# Side-chain changes in an antibody Fv modelled against a STAS/SEC14 domain-containing protein

The target is a STAS/SEC14 domain-containing protein from the Terrabacteria group, possibly a single domain of it: MTTVQFKTDNSVELELLQKINQALPEELQQQYNDLSAKMRSQTITPEEHQDLLTLIDIVEQADGDRLQHLIQLSQLRNISLAELMKQLQIHPQLVYV

The starting binder is an antibody Fv: VH: QVQLVQSGAEVKKPGASVKVSCKASGYTLTPSAISWVRQAPGQGLEWMGVIEPDGDTKYAQKLQGRVTMTTDTSTSTAYMELRSLRSDDTAVYYCARLVPQVLNVWGQGTTVTVSS VL: DIQMTQSPSSLSASVGDRVTITCRASEDINFWLSWYQQKPGKAPKLLIYAADRLETGVPSRFSGSGSGTDFTLTISSLQPEDFATYYCQQAGKPITFGQGTKLEIK

The two are predicted to dock like this:
């Protein structure tokens, strides 16, 4: 009697979930929050302003990468992106400065 | 890198309205404000207004009452509608990403021609 | 509204020249001044922000200086691709631009 094993896409799905759940490093998030507060209070220096613009670009790139992984996972699960985001309880991040 | 891609050229008659779209390209969600700037033929840049990510707007006083700016965050698209068009509204209309104090990414521009 | 006045309105210069364009604000804007380059038929391109910070990818021959009300854009050695119109911008509410400086290459 031959045992048949079925391989699943669990490793691909797990890799996508890890990438989707990857947060910015705590240090970058704290730096972003601190610089944003300085911008709002008008105490930011030109050097700090340049750092804030760089962090904004990092956040936007990470949001784009995350969306790409969400699209890939929705295709793997054969559901819409909106349904996937509902299942994962994900909302787009908004960055106000 | 974020790109802003605008809708195509429009030809309108006086009194009509125009709605220009501005889509952030790729998979990037846009966390920053979008400003709209126009340029009449042979003229300088004129700021029209800004829409913040939360939907709050500020318009140039000259355009107050004739302009509406909106966003659709699910498609990363900003819109500018200008109503009651006049011949002096003939211009190239740009969207630009407003990061703190800086317009660092610009759309390619949309030509709007208003003629009878 | 804060008025931005550029000088000169136009100029002609030769390749290799040092070019200086000035911008005056009607009130103190600290360092919140940007410079843009616009070539015919193209969208403006950011060159300098926060008075003297060079945007990524902008050649080092471009530099900015000033604070308060008086600001300067300098091109240290003019190149053929630098013919364009240059605008300064202050970042208040409302945002306002200078009237532009058209730079023509002889």
């Amino acid at each position: 009697m031959t045992t048949v094993q079925f391989k699943t896409d669990n490793s691909v799905e797990l890799e996508l979930l890890q990438k989707i759940n990857q947060a910015l490093p705590e240090e970058l998030q704290q730096q972003y929050n601190d610089l944003s507060a300085k911008m709002r209070s008008q105490t930011i220096t030109p050097e700090e302003h340049q750092d804030l613009l760089t962090l904004i670009d990092i956040v936007e790139q990470a949001d784009g990468d995350r969306l790409q992984h969400l699209i890939q996972l929705s295709q793997l699960r054969n559901i819409s992106l909106a349904e996937l985001m509902k299942q994962l309880q994900i909302h787009p991040q908004l960055v106000y400065v | 890198q974020v790109q802003l891609v605008q809708s195509g050229a429009e030809v309108k008659k006086p009194g009509a309205s125009v709605k220009v779209s501005c889509k952030a390209s790729g998979y990037t969600l846009t966390p920053s404000a979008i400003s709209w700037v126009r340029q009449a033929p042979g003229q300088g840049l004129e700021w029209m207004g800004v829409i913040e990510p939360d939907g709050d707007t500020k318009y140039a006083q000259k355009l107050q009452g004739r302009v509406t700016m909106t966003t659709d965050t699910s498609t990363s698209t900003a819109y500018m509608e200008l109503r009651s068009l006049r011949s002096d509204d003939t211009a190239v209309y740009y969207c630009a990403r407003l990061v703190p104090q800086v317009l660092n990414v610009w759309g390619q521009g949309t030509t709007v021609t208003v003629s009878s | 509204d804060i008025q931005m006045t550029q000088s000169p309105s136009s100029l002609s210069a030769s390749v290799g020249d040092r070019v200086t364009i000035t911008c005056r604000a009607s009130e103190d804007i600290n360092f919140w001044l940007s410079w843009y380059q616009q070539k015919p038929g193209k969208a403006p391109k950011l060159l300098i922000y926060a008075a003297d910070r060079l945007e990524t990818g902008v050649p080092s021959r471009f530099s900015g200086s000033g604070s308060g009300t008086d600001f300067t854009l300098t091109i240290s050695s003019l190149q053929p691709e630098d013919f364009a119109t240059y605008y300064c911008q202050q970042a208040g509410k409302p945002i306002t631009f200078g009237q532009g400086t058209k730079l023509e290459i002889k």

Residues marked HC (heavy chain) or LC (light chain) belong to the binder, and all others to the target. Numbering runs sequentially along each chain. Every structure and binding effect described here is computed, not measured.

The site is largely helical, with adjoining loops. Initially, HC CDR-H3 lies against M39, H49, L52, L53 and I56, and reaches the acidic D57 and E60. HC CDR-H1 extends to D63, L67 and V95, while the LC covers the stretch from I44 to L53. Each trial is compared with the baseline, the best design up to that point.

## 1. HC L29F

HC L29F is predicted to be neutral, so the baseline stands. The leucine, in CDR-H1, rests against D63. The phenylalanine variant cannot be placed reliably, leaving the ring's contacts unknown.

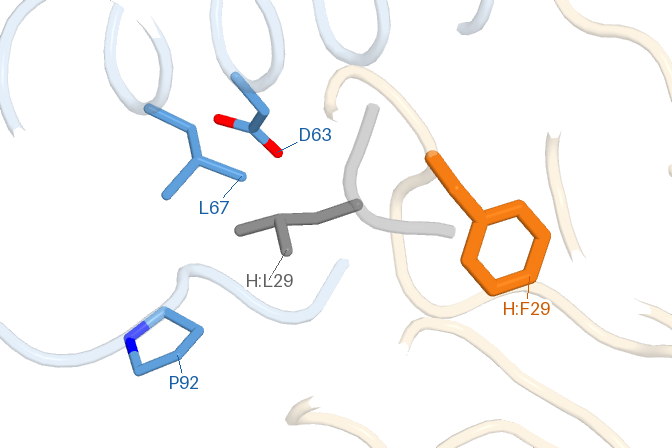
HC L29F overlaid on the baseline pose near D63, L67 and P92, with the old side chain gray, the new one orange and target residues blue, as in all close-ups. Here and below, any dashes link polar atoms that lie close in one sampled model; only those that persist from model to model count as bonds in the text.

## 2. HC D54S

With HC D54S, computed binding is essentially unchanged, and the change is not kept. Neither aspartate nor serine touches the target consistently from this CDR-H2 position. Elsewhere, HC Y27 leaves L67, HC L29 leaves D63 and LC R53 loses its salt bridge to E47, apparently at little cost.

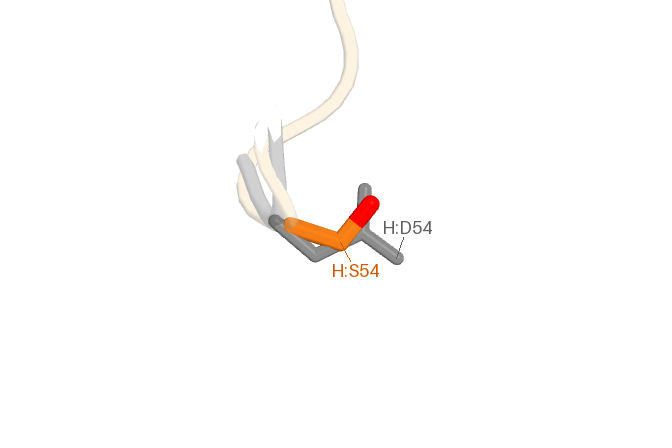
HC D54S, with the old binder overlaid on the new pose and no target residue near enough to draw.

## 3. HC Q101Y

HC Q101Y is predicted to improve binding and enters the baseline. In CDR-H3, glutamine touches only M39. Tyrosine lies against M39, I44 and H49 and forms a hydrogen bond to the M39 backbone. A broad ring with a polar tip probably suits this partly hydrophobic patch, outweighing the contacts lost between LC F31 and T45 and between LC W32 and M39.

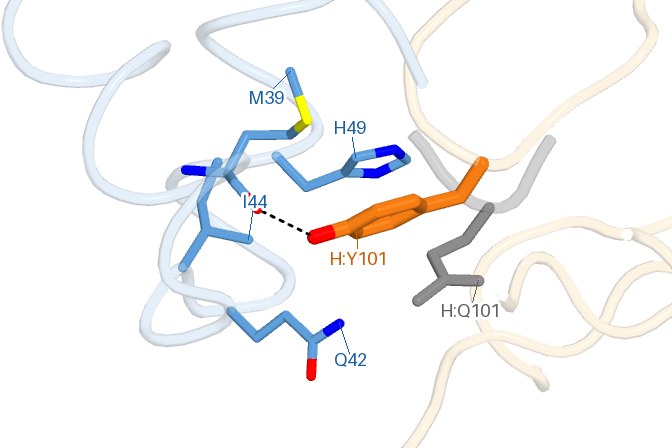
HC Q101Y beside M39, Q42, I44 and H49.

## 4. HC R97L

HC R97L is expected to hurt binding and is discarded. This CDR-H3 arginine forms salt bridges with D57 and E60, which leucine cannot reproduce. The variant's placement is uncertain, but the missing charge is a plausible cause.

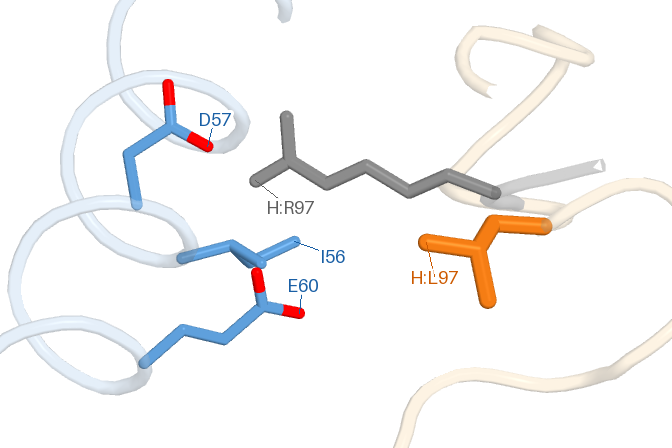
HC R97L near I56, D57 and E60.

## 5. HC L29F and HC Y101G

Computed binding goes down when HC L29F is combined with HC Y101G, and neither is kept. In the baseline, HC L29 touches D63, R66 and L67, while HC Y101 covers M39, I44 and H49. No dependable pose emerges for the variant. Since HC L29F was predicted to be neutral earlier, removing the tyrosine is the likelier cause, although this trial does not separate the two.

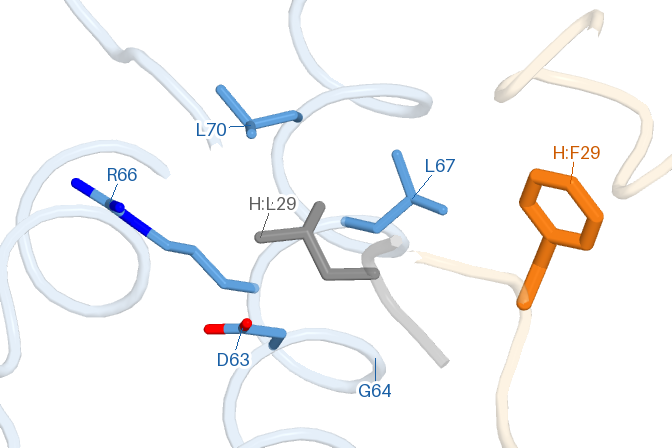
HC L29F overlaid on the baseline pose near D63, R66, L67 and L70.

## 6. LC Y49I

LC Y49I is predicted to make little difference, and the tyrosine stays. At this framework position, tyrosine contacts H49 and L53, whereas isoleucine contacts Q50 and L53. Nearby LC residues gain contacts with M39, T45 and P46, while HC P100 loses L52. Hydrophobic cover for L53 may matter more here than the ring itself.

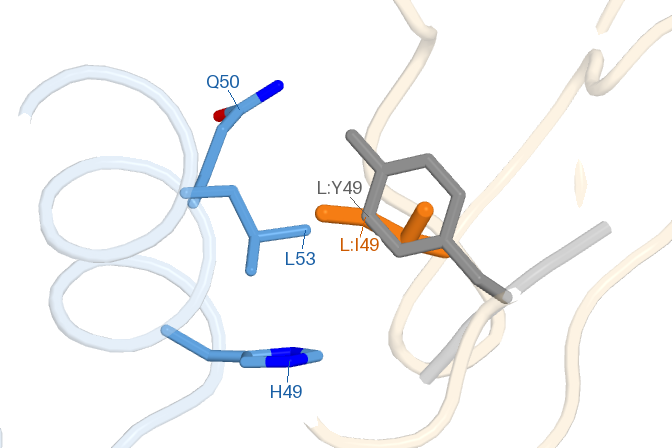
LC Y49I beside H49, Q50 and L53.

## 7. HC V99I

The HC V99I variant is predicted to bind more tightly and becomes the baseline. Both side chains meet L53 from CDR-H3, while HC P53 loses contact with L94 and HC L98 with V97. Isoleucine's extra carbon may fill the hydrophobic space better, but the contacts alone do not explain the gain.

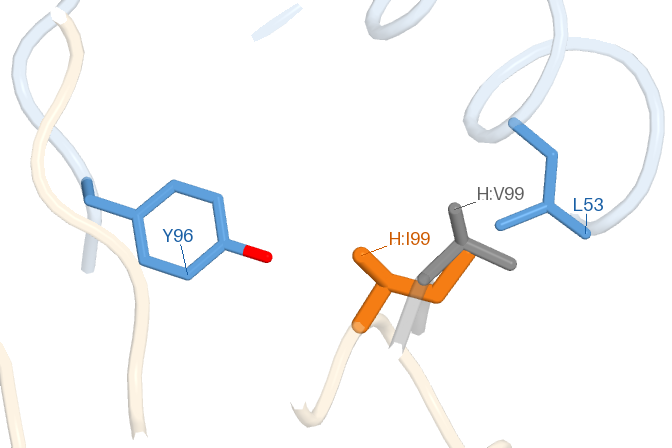
HC V99I near L53 and Y96.

## 8. HC L98F

HC L98F is predicted to impair binding severely and is rejected. The leucine has no persistent target contact in this baseline, and the variant has no trustworthy pose. Contacts thus offer no explanation, though a bulky ring might distort CDR-H3.

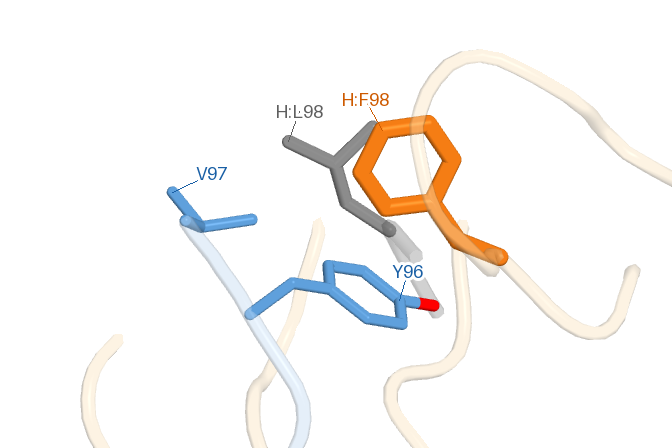
HC L98F near Y96 and V97.

## 9. HC Y101R

With HC Y101R, the Fv is predicted to bind more weakly, so the baseline is unchanged. Tyrosine here touches M39 and H49, but arginine keeps only M39. New LC contacts with M39, T45 and Q50 do not make up the difference. The patch appears to prefer an aromatic face to a flexible, charged chain.

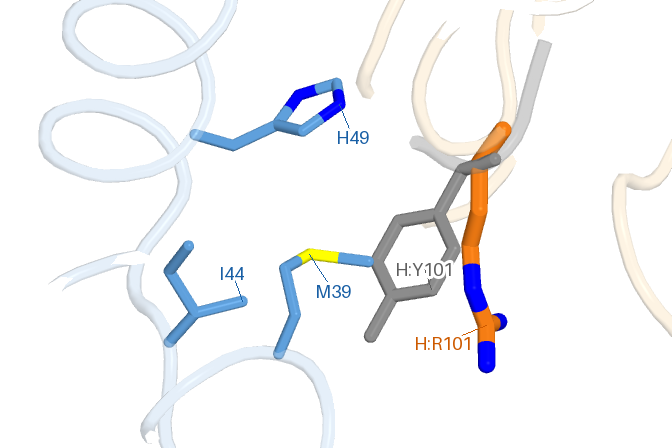
HC Y101R near M39, I44 and H49.

## 10. LC Y49K

Computed binding falls sharply with LC Y49K, which is dropped. The tyrosine lies against H49 and L53, and the lysine's contacts cannot be assigned with confidence. Because isoleucine was tolerated, the penalty probably comes from placing a charge against L53 rather than from losing the ring.

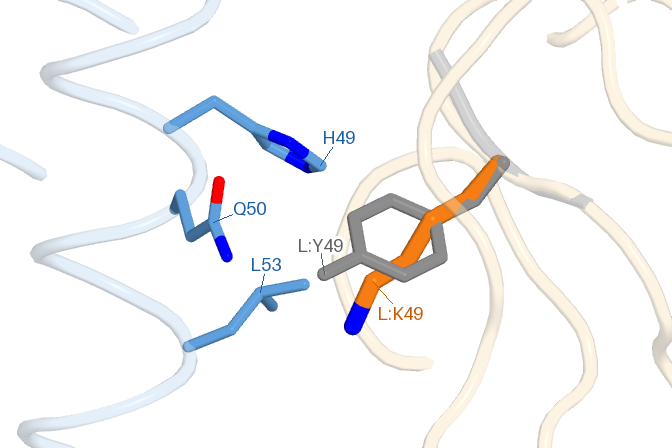
LC Y49K overlaid on the baseline pose near H49, Q50 and L53.

## 11. HC R97N

HC R97N is predicted to be strongly deleterious and is not kept. Arginine pairs with E60 in the baseline, whereas the variant cannot be positioned reliably. Asparagine is polar but short and uncharged, which suggests that polarity alone cannot replace the salt bridge.

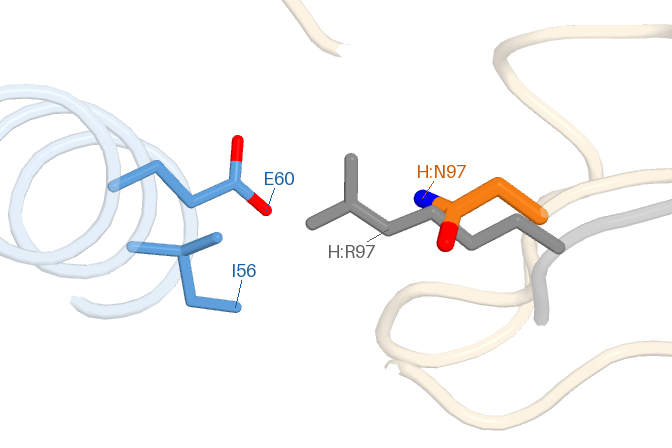
HC R97N near I56 and E60.

## 12. HC P100A and LC R53Q

Together, HC P100A and LC R53Q are expected to help binding, and both join the baseline. The CDR-H3 proline lies against M39, L52, L53 and I56. Alanine gives up that packing, keeps the backbone hydrogen bond to H49 and adds a backbone-to-backbone bond with V97. Unlike proline, it has a backbone NH to donate, which may allow this pairing. In CDR-L2, the arginine packs against Q50 and forms a hydrogen bond to it, while glutamine only grazes it.

The pose also shifts: HC Y27 reaches L81 and A82, HC T30 meets V59, and HC I99 leaves L53. Neither change is tested alone, so the gain belongs to the pair.

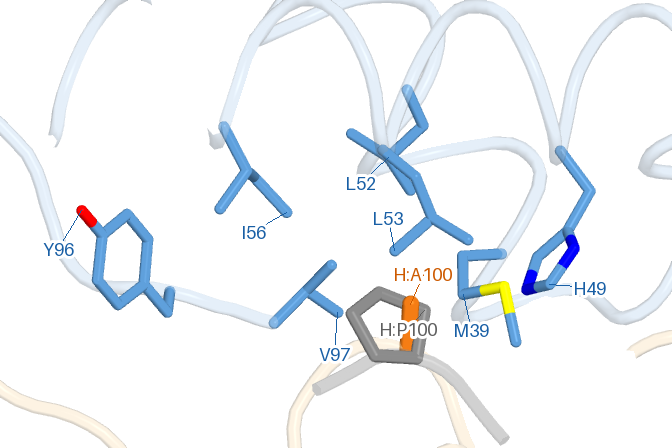
HC P100A among M39, H49, L52, L53, I56, Y96 and V97.

## 13. HC R97N

Applied to the new baseline, HC R97N is predicted to weaken binding greatly and is again discarded. The arginine still pairs with E60, and the asparagine variant again lacks a reliable pose. The need for this salt bridge seems to survive the shift.

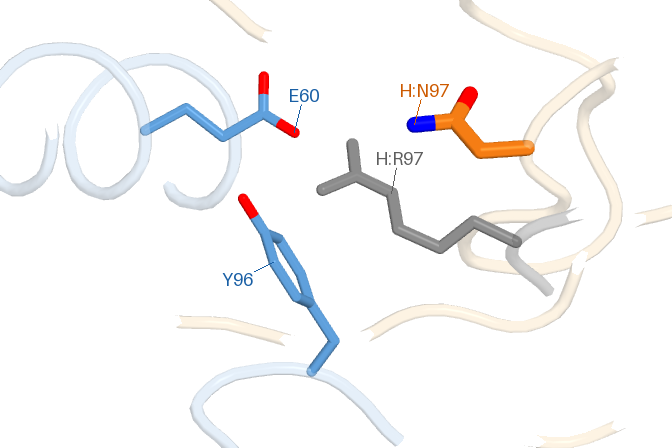
HC R97N near E60 and Y96.

## 14. HC V102L

Computed binding goes up with HC V102L, which is carried forward. Valine at this CDR-H3 position makes no lasting target contact, but the longer leucine reaches L53, plausibly restoring the hydrophobic cover that HC I99 gave up. Meanwhile, LC W32 replaces LC F31 at T45 and leaves M39, and HC Y27 leaves A82.

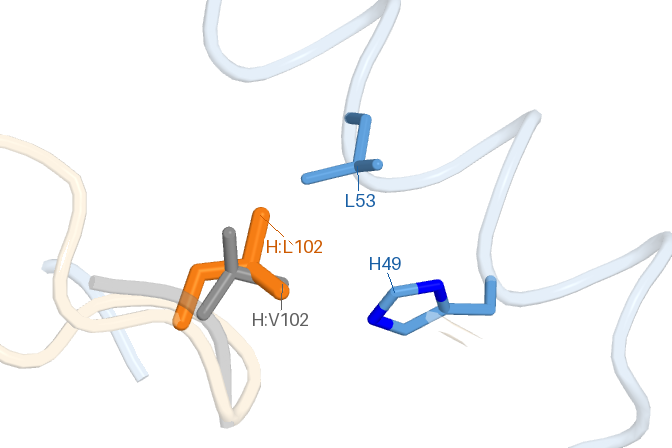
HC V102L beside H49 and L53.

## 15. HC A100F

HC A100F is predicted to impair binding markedly, and alanine is retained. The ring lies against M39, L52 and I56, much as proline did, but the backbone hydrogen bonds to H49 and V97 disappear. HC I99 also loses I56, and LC Y49 loses its hydrogen bond to Q50. New contacts from HC Y101 and LC W32 do not compensate. The ring's bulk probably keeps the backbone from its partners.

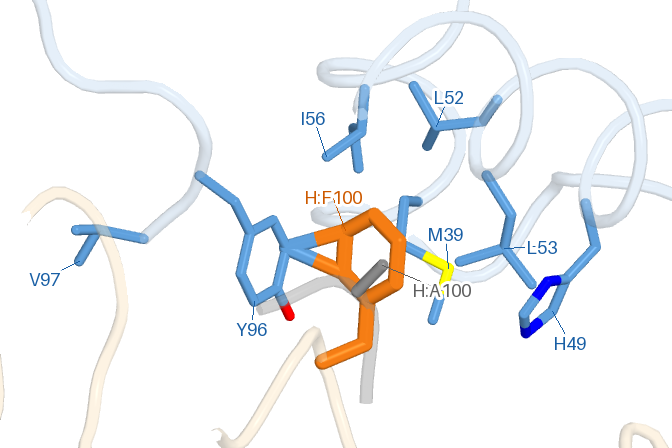
HC A100F among M39, H49, L52, L53, I56, Y96 and V97.

## The resulting design and the target's preferences

The best design carries HC V99I, HC P100A, HC Q101Y, HC V102L and LC R53Q. Its interface is modelled with confidence, and it is predicted to bind far more tightly than the starting Fv.

Its sequence is: VH: QVQLVQSGAEVKKPGASVKVSCKASGYTLTPSAISWVRQAPGQGLEWMGVIEPDGDTKYAQKLQGRVTMTTDTSTSTAYMELRSLRSDDTAVYYCARLIAYLLNVWGQGTTVTVSS VL: DIQMTQSPSSLSASVGDRVTITCRASEDINFWLSWYQQKPGKAPKLLIYAADQLETGVPSRFSGSGSGTDFTLTISSLQPEDFATYYCQQAGKPITFGQGTKLEIK

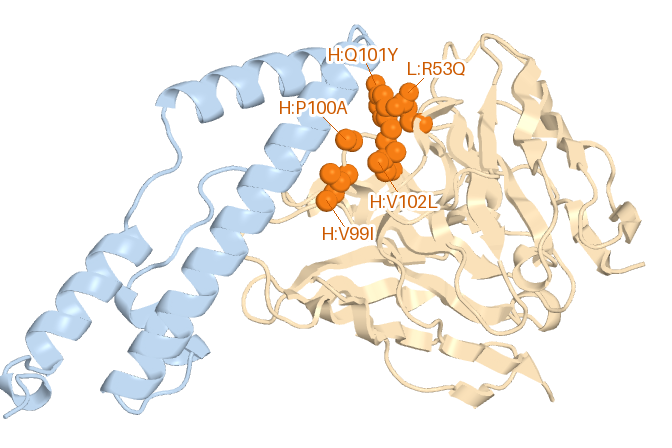
The final complex, with the target pale blue, the binder pale orange and side chains that differ from the start as orange spheres.

The predictions favor an interface centred on HC CDR-H3. They call for arginine at HC 97 to pair with E60, and tyrosine at HC 101 to cover M39 and bond to its backbone. They favor isoleucine at HC 99, against I56 and Y96, and leucine at HC 102, against L53. Alanine at HC 100, introduced alongside LC Q53, appears to leave the backbone free to bond with H49 and V97.

Around this core, LC 49 accepts a hydrophobic side chain, either tyrosine or isoleucine, beside L53. HC T30 and HC P31 contact the loop around V95 and Y96, and LC W32 covers I44, T45 and H49, although these positions are not varied. The predictions argue against removing the charge at HC 97, adding a positive charge at HC 101 or LC 49, and placing a bulky ring at HC 98 or HC 100.